The target was the terminase small subunit from Bdelloidea.

Target sequence: MTDNTRRMISEWLHQVKYNHVGETKRKFYADLCHAKAVIKVAAADSKVSEQTRQWVIGYSAAMGAPEEVLDLTEKYKPLVEDGTVPFHSKSGLDHARYGQLWLFYDGFRAAIGGEELSPEKTTAIYAQAKKMIIDEEKIKQIEEIVDKEEKLRKRRLELLFPNGVGTAIREVAAEK

Starting minibinder: MDPKLQKVIHLINMIIELVQDYDALAKRTGRNAPQILEEILHYIDDLTPDLAIAIADYIEANQ

The two are predicted to dock like this:
């Protein structure tokens, strides 16, 4: 994928997801730190599914992360037992973009990974937020938002692709 | 462990991880090593006041 294509995807995604118009150039460490932190949150119960890892890598790529960051993200093995989660910098706009609430939003999305979130994993994520001294009420709001978004996503897919999008893809491939 | 001491140790571990991440990234892209170093040093500068405050808070609480 060309650098221009990566830039176009990142700019589009920042606009449609975060209402951001302007420079989206990513930093090597900020992107790696966020990716590792998201995986660690989603692995709060010491389990990281393939779907979760694919979610983080795919999202990071779409946000414009360098390939070196994606490679390290794929290989990252969180040390959940020590309870350590990388913190984001407090400085400037980087803190606002990669803040702790955004981290937990991405953590919930990654943990779902297109599947359901178990009560055990939910409990573990809340425990991680407590270790980071994050307001539990904020985490509850994030979980509620993610749940509503997931329900709407499933309703949309049922409307648009009642037999699954895979059926439409296979029909196109059969046309040759 | 004392929560204030835990905060000090946590900040130190973040700095250690920053250095380890620099090494891993620089091994993968030597041409970008100067930019990566600048980024890492920027985050260390951000953490240094936090670490100083955390150390002071811990010392004050144990007087």
């Amino acid at each position: 994928m060309t650098d221009n294509t990566r830039r176009m995807i990142s700019e589009w995604l920042h606009q449609v997801k975060y209402n951001h118009v302007g420079e989206t150039k990513r930093k090597f460490y900020a992107d790696l730190c966020h990716a590792k932190a998201v995986i660690k949150v989603a692995a709060a119960d010491s389990k990281v599914s393939e779907q979760t890892r694919q979610w983080v890598i795919g999202y990071s790529a779409a946000m414009g992360a360098p390939e070196e960051v994606l490679d390290l993200t794929e290989k990252y093995k969180p040390l959940v037992e020590d309870g350590t989660v990388p913190f984001h910098s407090k400085s400037g706009l980087d803190h606002a973009r990669y803040g702790q609430l955004w981290l937990f939003y991405d953590g919930f999305r990654a943990a779902i990974g297109g599947e359901e979130l178990s009560p055990e994993k939910t409990t573990a994520i809340y425990a991680q937020a407590k270790k980071m001294i994050i307001d539990e009420e904020k985490i509850k709001q994030i979980e509620e938002i993610v749940d509503k978004e997931e329900k709407l996503r499933k309703r949309r897919l049922e409307l648009l692709f009642p037999n699954g999008v895979g059926t439409a893809i296979r029909e196109v491939a059969a046309e040759k | 462990m004392d929560p204030k001491l835990q905060k000090v140790i946590h900040l130190i571990n973040m700095i250690i991880e920053l250095v380890q991440d620099y090494d891993a990234l620089a091994k993968r892209t030597g041409r970008n090593a100067p930019q990566i170093l600048e980024e890492i040093l920027h985050y260390i500068d951000d953490l240094t006041p936090d670490l100083a405050i955390a150390i002071a808070d811990y010392i004050e609480a144990n007087q």

All structures and outcomes described here were computed predictions rather than measurements.

The first mutant had aspartate in place of His10, in the binder's first helix, and glutamate in place of His42, in its second. His10 had rested against target Val85, while His42 had no steady partner. With these replacements, predicted binding was better, and the mutant became the parent sequence. Glu42 formed a salt bridge with target Lys27, Asp10 made no lasting contact, and binder Met14 left target Phe87. The new charge pair may have outweighed the lost packing, but neither replacement was tried alone.

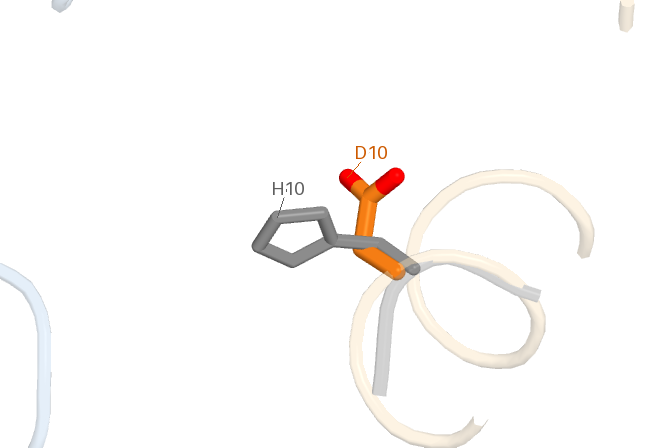
Aspartate (orange) in place of binder His10 (gray), with no target residue (blue in the other close-ups) near enough to be drawn. In every panel, a dashed line is a polar contact in that particular model; the discussion ignores those that don't recur across predictions.

The second mutant had serine in place of Leu18, a first-helix residue that lay against target Tyr29. With serine included, the binder was expected to underperform the parent sequence, and leucine stayed. Ser18 still touched the tyrosine, but a small polar side chain probably covered the ring less well in this setting.

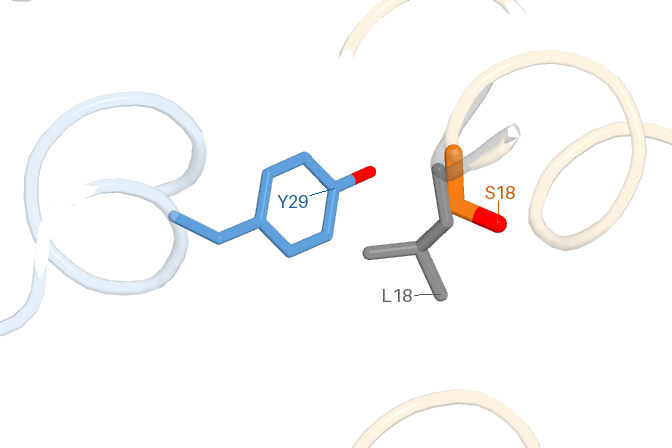
Serine in place of binder Leu18, beside target Tyr29.

Next came asparagine in place of Arg31 and glutamine in place of Glu39. Arg31, in the binder's loop, had only grazed target Glu68. Glu39, in the second helix, had packed against target Lys27 and Phe28 and hydrogen-bonded to the backbone of target Phe28 and Tyr29. In predicted binding, the parent sequence held a large advantage and was kept. The mutant could not be placed reliably on the target. Backbone NH groups are good partners for a carboxylate, so losing that charge may have mattered, although the loop replacement could have contributed.

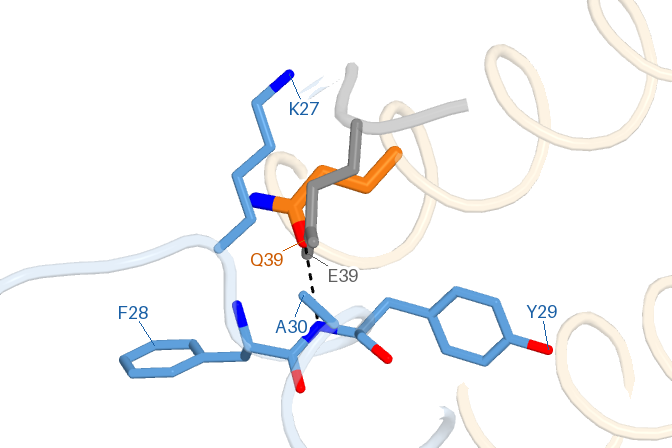
Glutamine in place of binder Glu39, near target Lys27, Phe28 and Tyr29.

Methionine in place of Glu39 changed the same backbone-binding position alone. The prediction was that it greatly weakened binding, and it was dropped. No dependable complex emerged. Methionine is long and flexible, but its thioether presumably could not reproduce the carboxylate's hydrogen bonds.

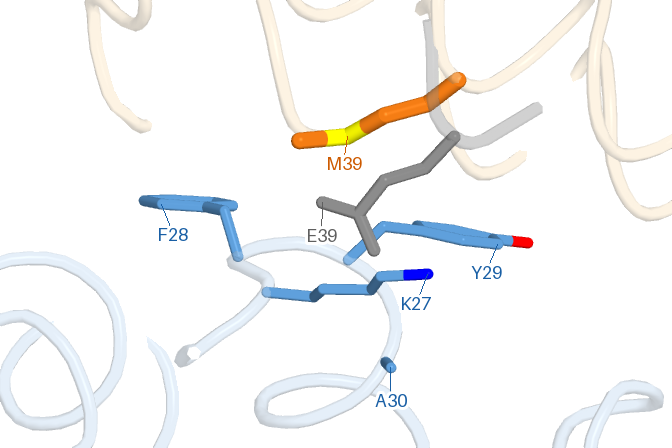
Methionine in place of binder Glu39, overlaid on the parent complex near target Lys27, Phe28 and Tyr29.

The fifth mutant had glutamine in place of Tyr43, which reached from the second helix to target Tyr29 and His88. Under this replacement, modelled binding was essentially unaffected, and the parent sequence stood. Gln43 touched the same target residues, suggesting that these contacts did not require an aromatic ring.

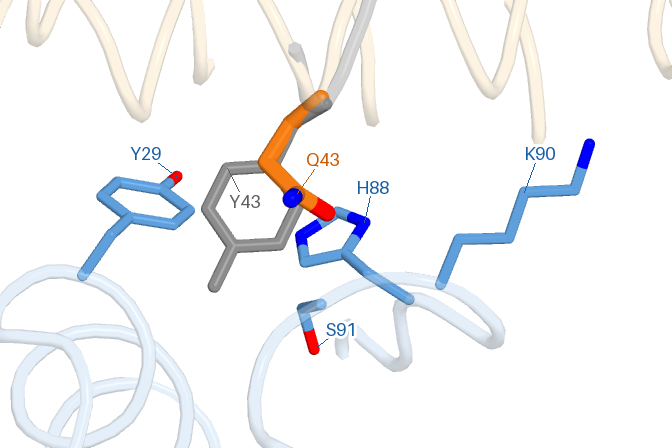
Glutamine in place of binder Tyr43, with target Tyr29, His88, Lys90 and Ser91.

Isoleucine in place of Asp21 was then combined with leucine in place of Glu39. Asp21, in the first helix, had touched target Tyr29 and hydrogen-bonded to it, while Glu39 had bound the backbone of the same stretch. As long as both were included, the binder was predicted to fall far short of the parent sequence, which was retained. Its position on the target was uncertain. Neither aliphatic side chain can accept a hydrogen bond, so either could have contributed.

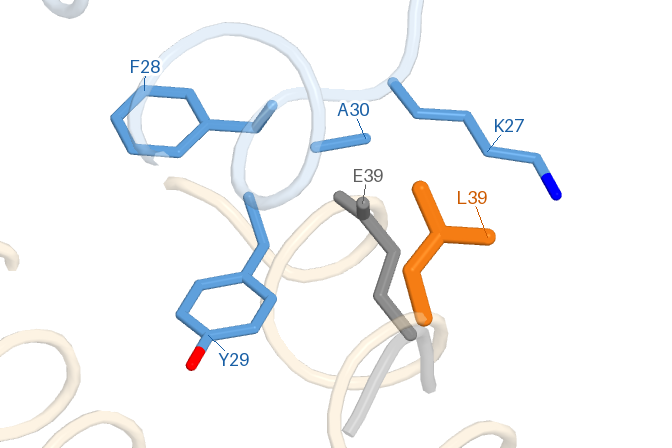
Leucine in place of binder Glu39, overlaid on the parent complex near target Lys27, Phe28 and Tyr29.

The seventh mutant had valine in place of Ile36, a second-helix residue leaning on target Phe28. The comparison of computed binding favored the parent sequence, so isoleucine remained. Val36 touched both Phe28 and Tyr29 of the target, so the contacts did not readily explain the decline. Being a carbon smaller, valine may have fitted less snugly.

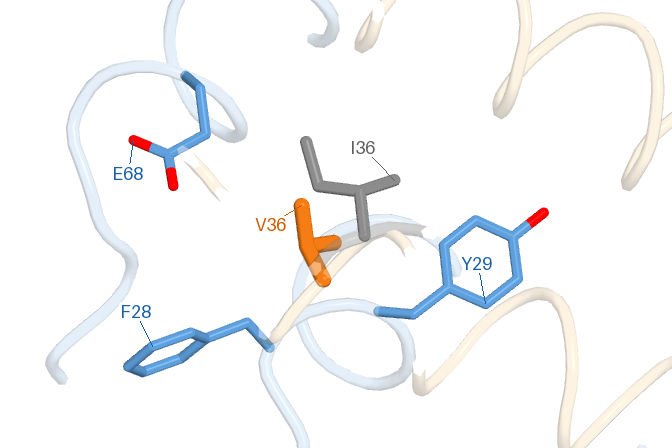
Valine in place of binder Ile36, with target Phe28, Tyr29 and Glu68.

Another mutant paired phenylalanine in place of Leu25 with aspartate in place of Glu39. Leu25, in the first helix, had met target Leu32 and Leu72, and Glu39 had held the target backbone at Phe28 and Tyr29. The expectation from modelling was that the pair greatly weakened binding, and neither was kept. No clear binding arrangement was found. Aspartate preserved the charge but may have lacked the reach, and phenylalanine may have crowded its site; their effects could not be separated.

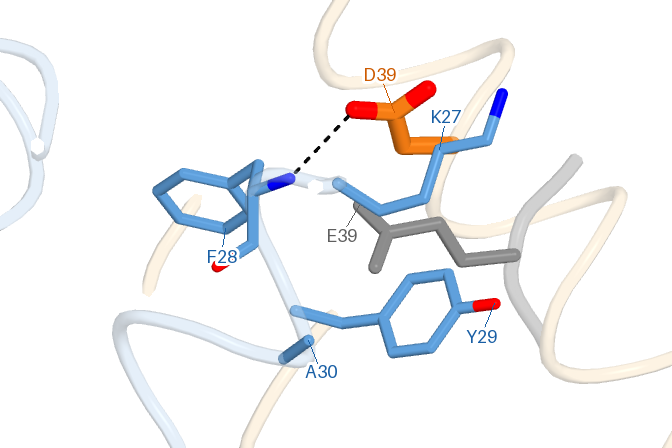
Aspartate in place of binder Glu39, near target Lys27, Phe28 and Tyr29.

The ninth mutant had only valine in place of Glu39, the residue lying against target Lys27 and Phe28. With valine, predicted binding was far worse, and the parent sequence stood. The binder had no well-defined position. A short, branched hydrocarbon probably left the target's backbone NH groups without a partner, and valine is also a poor helix former.

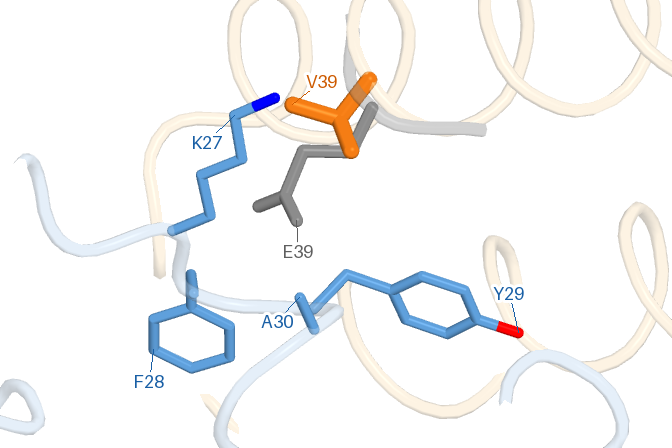
Valine in place of binder Glu39, overlaid on the parent complex near target Lys27, Phe28 and Tyr29.

Asparagine in place of Leu18 and phenylalanine in place of Asp21 altered neighboring turns of the first helix, both in contact with target Tyr29. Carrying both, the binder was expected to trail the parent sequence by a wide margin, and they were set aside. No trustworthy complex was obtained. Exchanging a nonpolar residue for a polar one, and a hydrogen-bond acceptor for a bulky ring, may have spoiled the match to the tyrosine.

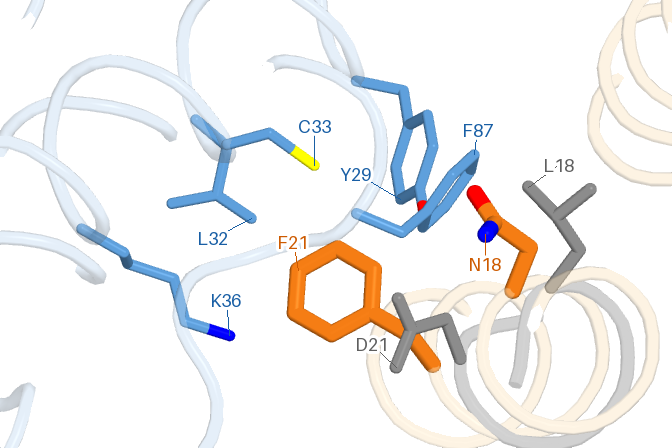
Asparagine in place of binder Leu18 and phenylalanine in place of Asp21, overlaid on the parent complex near target Tyr29, Leu32 and Lys36.

Isoleucine in place of Asp21, the hydrogen-bond partner of target Tyr29, was next tried alone. In predicted binding, the advantage went heavily to the parent sequence, which kept its aspartate. The binder shifted, bringing Ile21 against target Phe28 and Leu72. New contacts included a hydrogen bond from binder Glu17 to target Tyr29, but binder Asn32, Ile40 and Glu42 lost target Phe28, Tyr29 and Lys27, respectively. Asp21 therefore seemed to help position both helices.

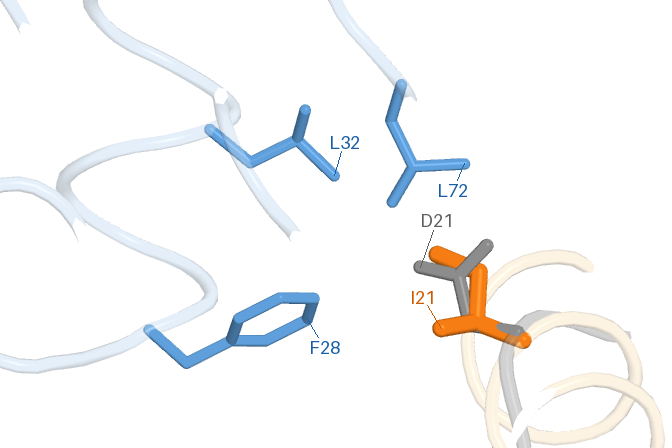
Isoleucine in place of binder Asp21, with target Phe28, Leu32 and Leu72.

The twelfth mutant had histidine in place of Asn32 and glutamine in place of the backbone-binding Glu39. Asn32, early in the second helix, had touched target Phe28 and hydrogen-bonded to target Glu68. The prediction was that binding weakened sharply, so neither was carried forward. The complex could not be modelled with confidence. Gln39, shared with the third mutant, was a plausible cause, though histidine may also have interfered.

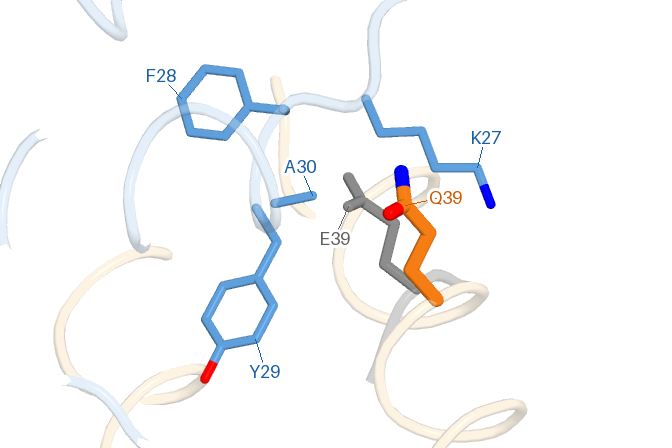
Glutamine in place of binder Glu39, overlaid on the parent complex near target Lys27, Phe28 and Tyr29.

Arginine in place of Leu18 returned to the first helix's contact with target Tyr29. Under this replacement, computed binding was far worse, and leucine was retained. No reliable placement resulted. A long, charged side chain was probably hard to accommodate beside the rings of target Tyr29 and Phe87.

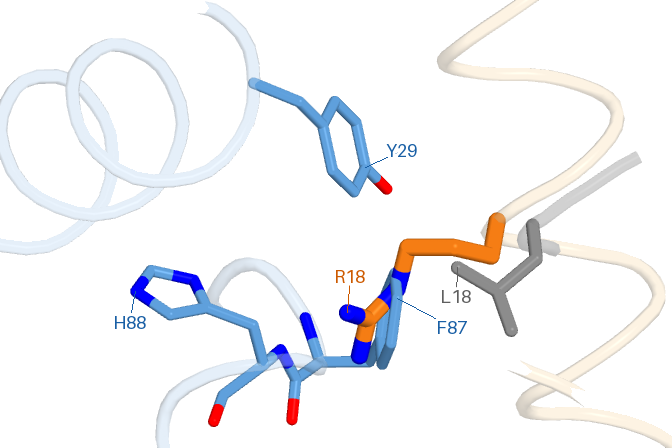
Arginine in place of binder Leu18, overlaid on the parent complex near target Tyr29, Phe87 and His88.

The next mutant had glycine in place of Thr29, a binder loop residue that rested on target Glu68. With glycine included, the binder was predicted to outbind the parent sequence by a wide margin, and it became the new parent. Gly29 only brushed the glutamate, binder Ile36 gained contact with target Tyr29, and binder Arg31 approached the like-charged target Arg6. These contacts hardly explained so large a gain. Glycine can adopt backbone angles unfavorable to threonine, and may have eased the turn between the helices.

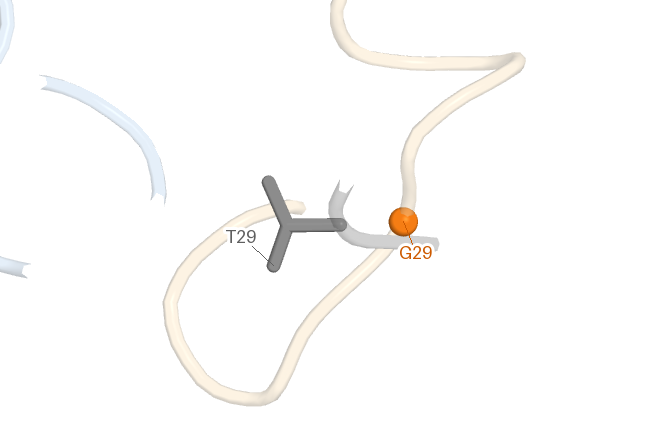
Glycine in place of binder Thr29, with no target residue near enough to be drawn.

On this parent sequence, tyrosine was put in place of Ile40, a second-helix neighbor of target Tyr29. The comparison of predicted binding strongly favored the parent, and isoleucine stayed. Tyr40 still met target Tyr29 and binder Ile36 reached target Glu68, but binder Leu18 and Asp21 both lost hold of that target tyrosine. The larger side chain may have wedged it away from the first helix.

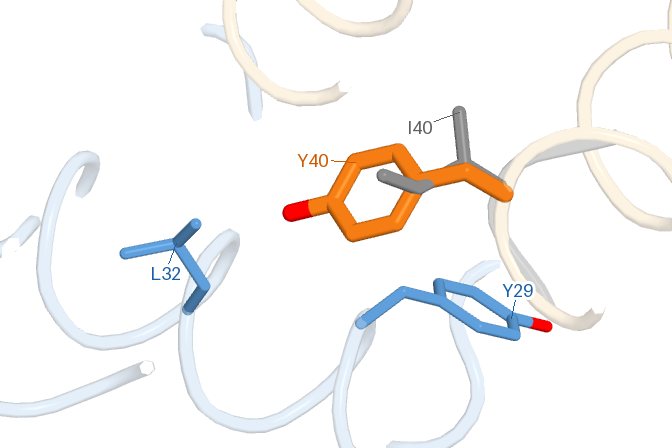
Tyrosine in place of binder Ile40, with target Tyr29 and Leu32.

The sixteenth mutant again had serine in place of Leu18, which still lay against target Tyr29. The expectation from modelling was that it strengthened binding, and it joined the parent sequence. Ser18 now hydrogen-bonded to the tyrosine, while binder Asp10, Asn13 and Met14 gained contacts with target Thr84, Leu79 and His88, respectively. Only Gly29 distinguished this mutant from the second, where serine had ranked below leucine. The altered loop may have let the first helix settle so that a small hydroxyl-bearing residue fitted better.

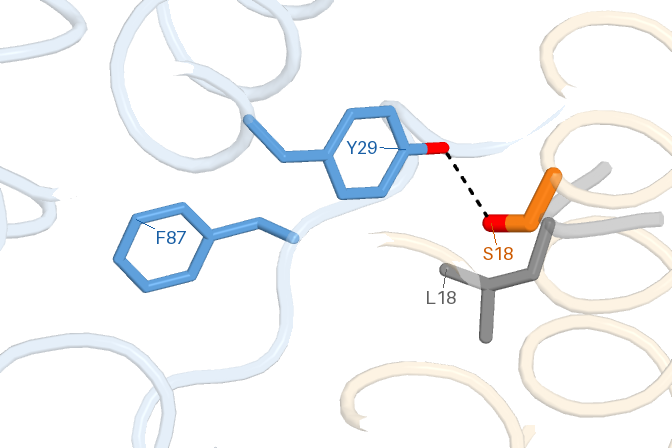
Serine in place of binder Leu18, with target Tyr29 and Phe87.

Aspartate in place of Glu39 was then paired with threonine in place of Tyr43. Glu39 had touched target Lys27 and bound the adjoining backbone, and Tyr43 had lain against target Tyr29 and Cys33. With these replacements, predicted binding was worse, and neither was kept. Asp39 still touched target Lys27 but lacked the backbone hydrogen bonds, as might be expected of a shorter side chain. Thr43 retained only target Tyr29. Binder Asn13 also lost target Leu79, and binder Leu47 and Asp50 lost target His88. Either replacement could have contributed.

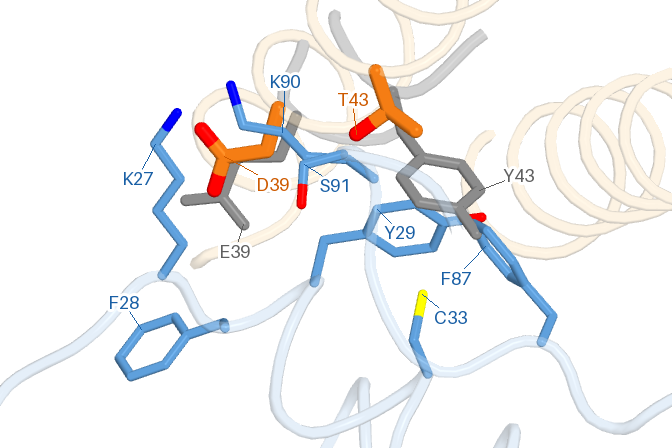
Aspartate in place of binder Glu39 and threonine in place of Tyr43, with target Lys27, Phe28, Tyr29 and Cys33.

Another mutant had tyrosine in place of Arg28, which, at the end of the first helix, touched target Glu68 and formed a salt bridge with target Asp71. As long as it carried this tyrosine, the binder was expected to underperform the parent sequence, so arginine stayed. Tyr28 found no steady partner, and binder Ile36 lost target Tyr29. A neutral ring probably suited this acidic patch less well than a positive charge.

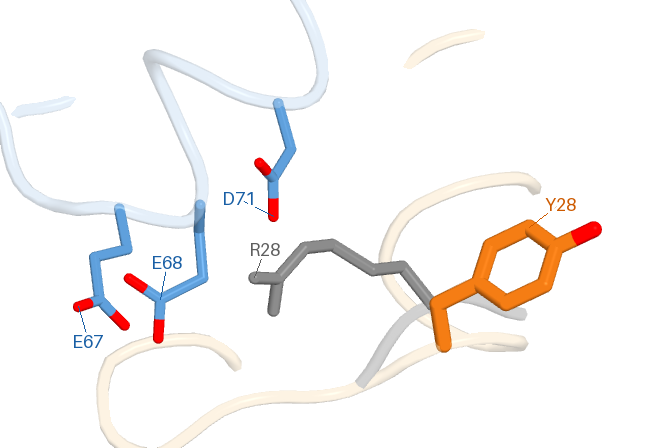
Tyrosine in place of binder Arg28, near target Glu67, Glu68 and Asp71.

Tryptophan in place of Arg28 changed the same partner of target Glu68 and Asp71. In computed binding, the advantage lay with the parent sequence, which was retained. Trp28 spread over target Asp71, Leu72 and Lys75, while binder Met14 lost target His88 and binder Ile36 lost target Tyr29. The new packing apparently did not repay the loss of these contacts and the salt bridge.

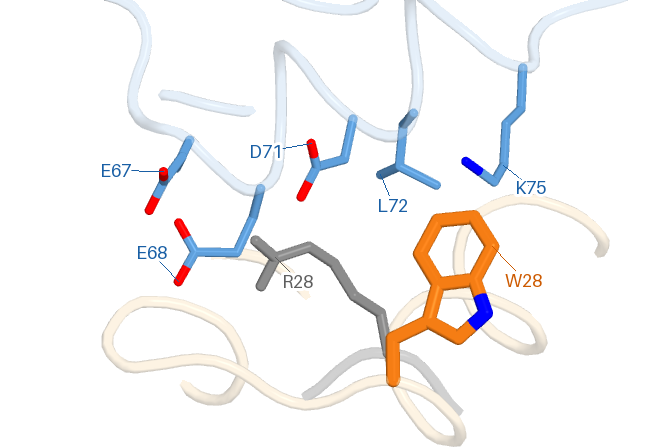
Tryptophan in place of binder Arg28, with target Glu68, Asp71, Leu72 and Lys75.

The best design overall was the sixteenth mutant, with aspartate in place of His10, serine in place of Leu18, glycine in place of Thr29 and glutamate in place of His42. Its interface was modelled with confidence, and its predicted binding was far better than that of the starting minibinder.

Final sequence: MDPKLQKVIDLINMIIESVQDYDALAKRGGRNAPQILEEILEYIDDLTPDLAIAIADYIEANQ

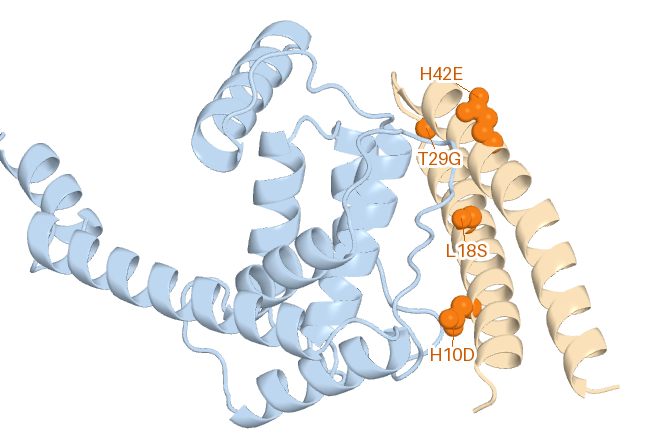
The final complex, with the target pale blue, the binder pale orange and the side chains that differ from the start as orange spheres.

The predictions favored a binder that surrounded target Phe28 and Tyr29 with well-placed polar groups and moderately sized nonpolar ones. Binder Glu39 bound their backbone, and every mutant lacking it ranked lower. Binder Asp21 hydrogen-bonded to target Tyr29 and, in the final design, paired with target Lys36; isoleucine there was a poor substitute. At binder positions 36 and 40, isoleucine was preferred to the smaller valine and the bulkier tyrosine, respectively, whereas position 43 tolerated glutamine.

In the binder's loop, the predictions strongly favored Gly29. Position 18 did better with serine when that glycine was present, and with leucine when it was absent. At the edges, they favored complementary charges: binder Arg28 opposite target Asp71 and, less certainly because it arrived with Asp10, binder Glu42 opposite target Lys27. They argued against arginine at binder position 18, aromatic rings at positions 28 and 40, and above all giving up Asp21 or Glu39.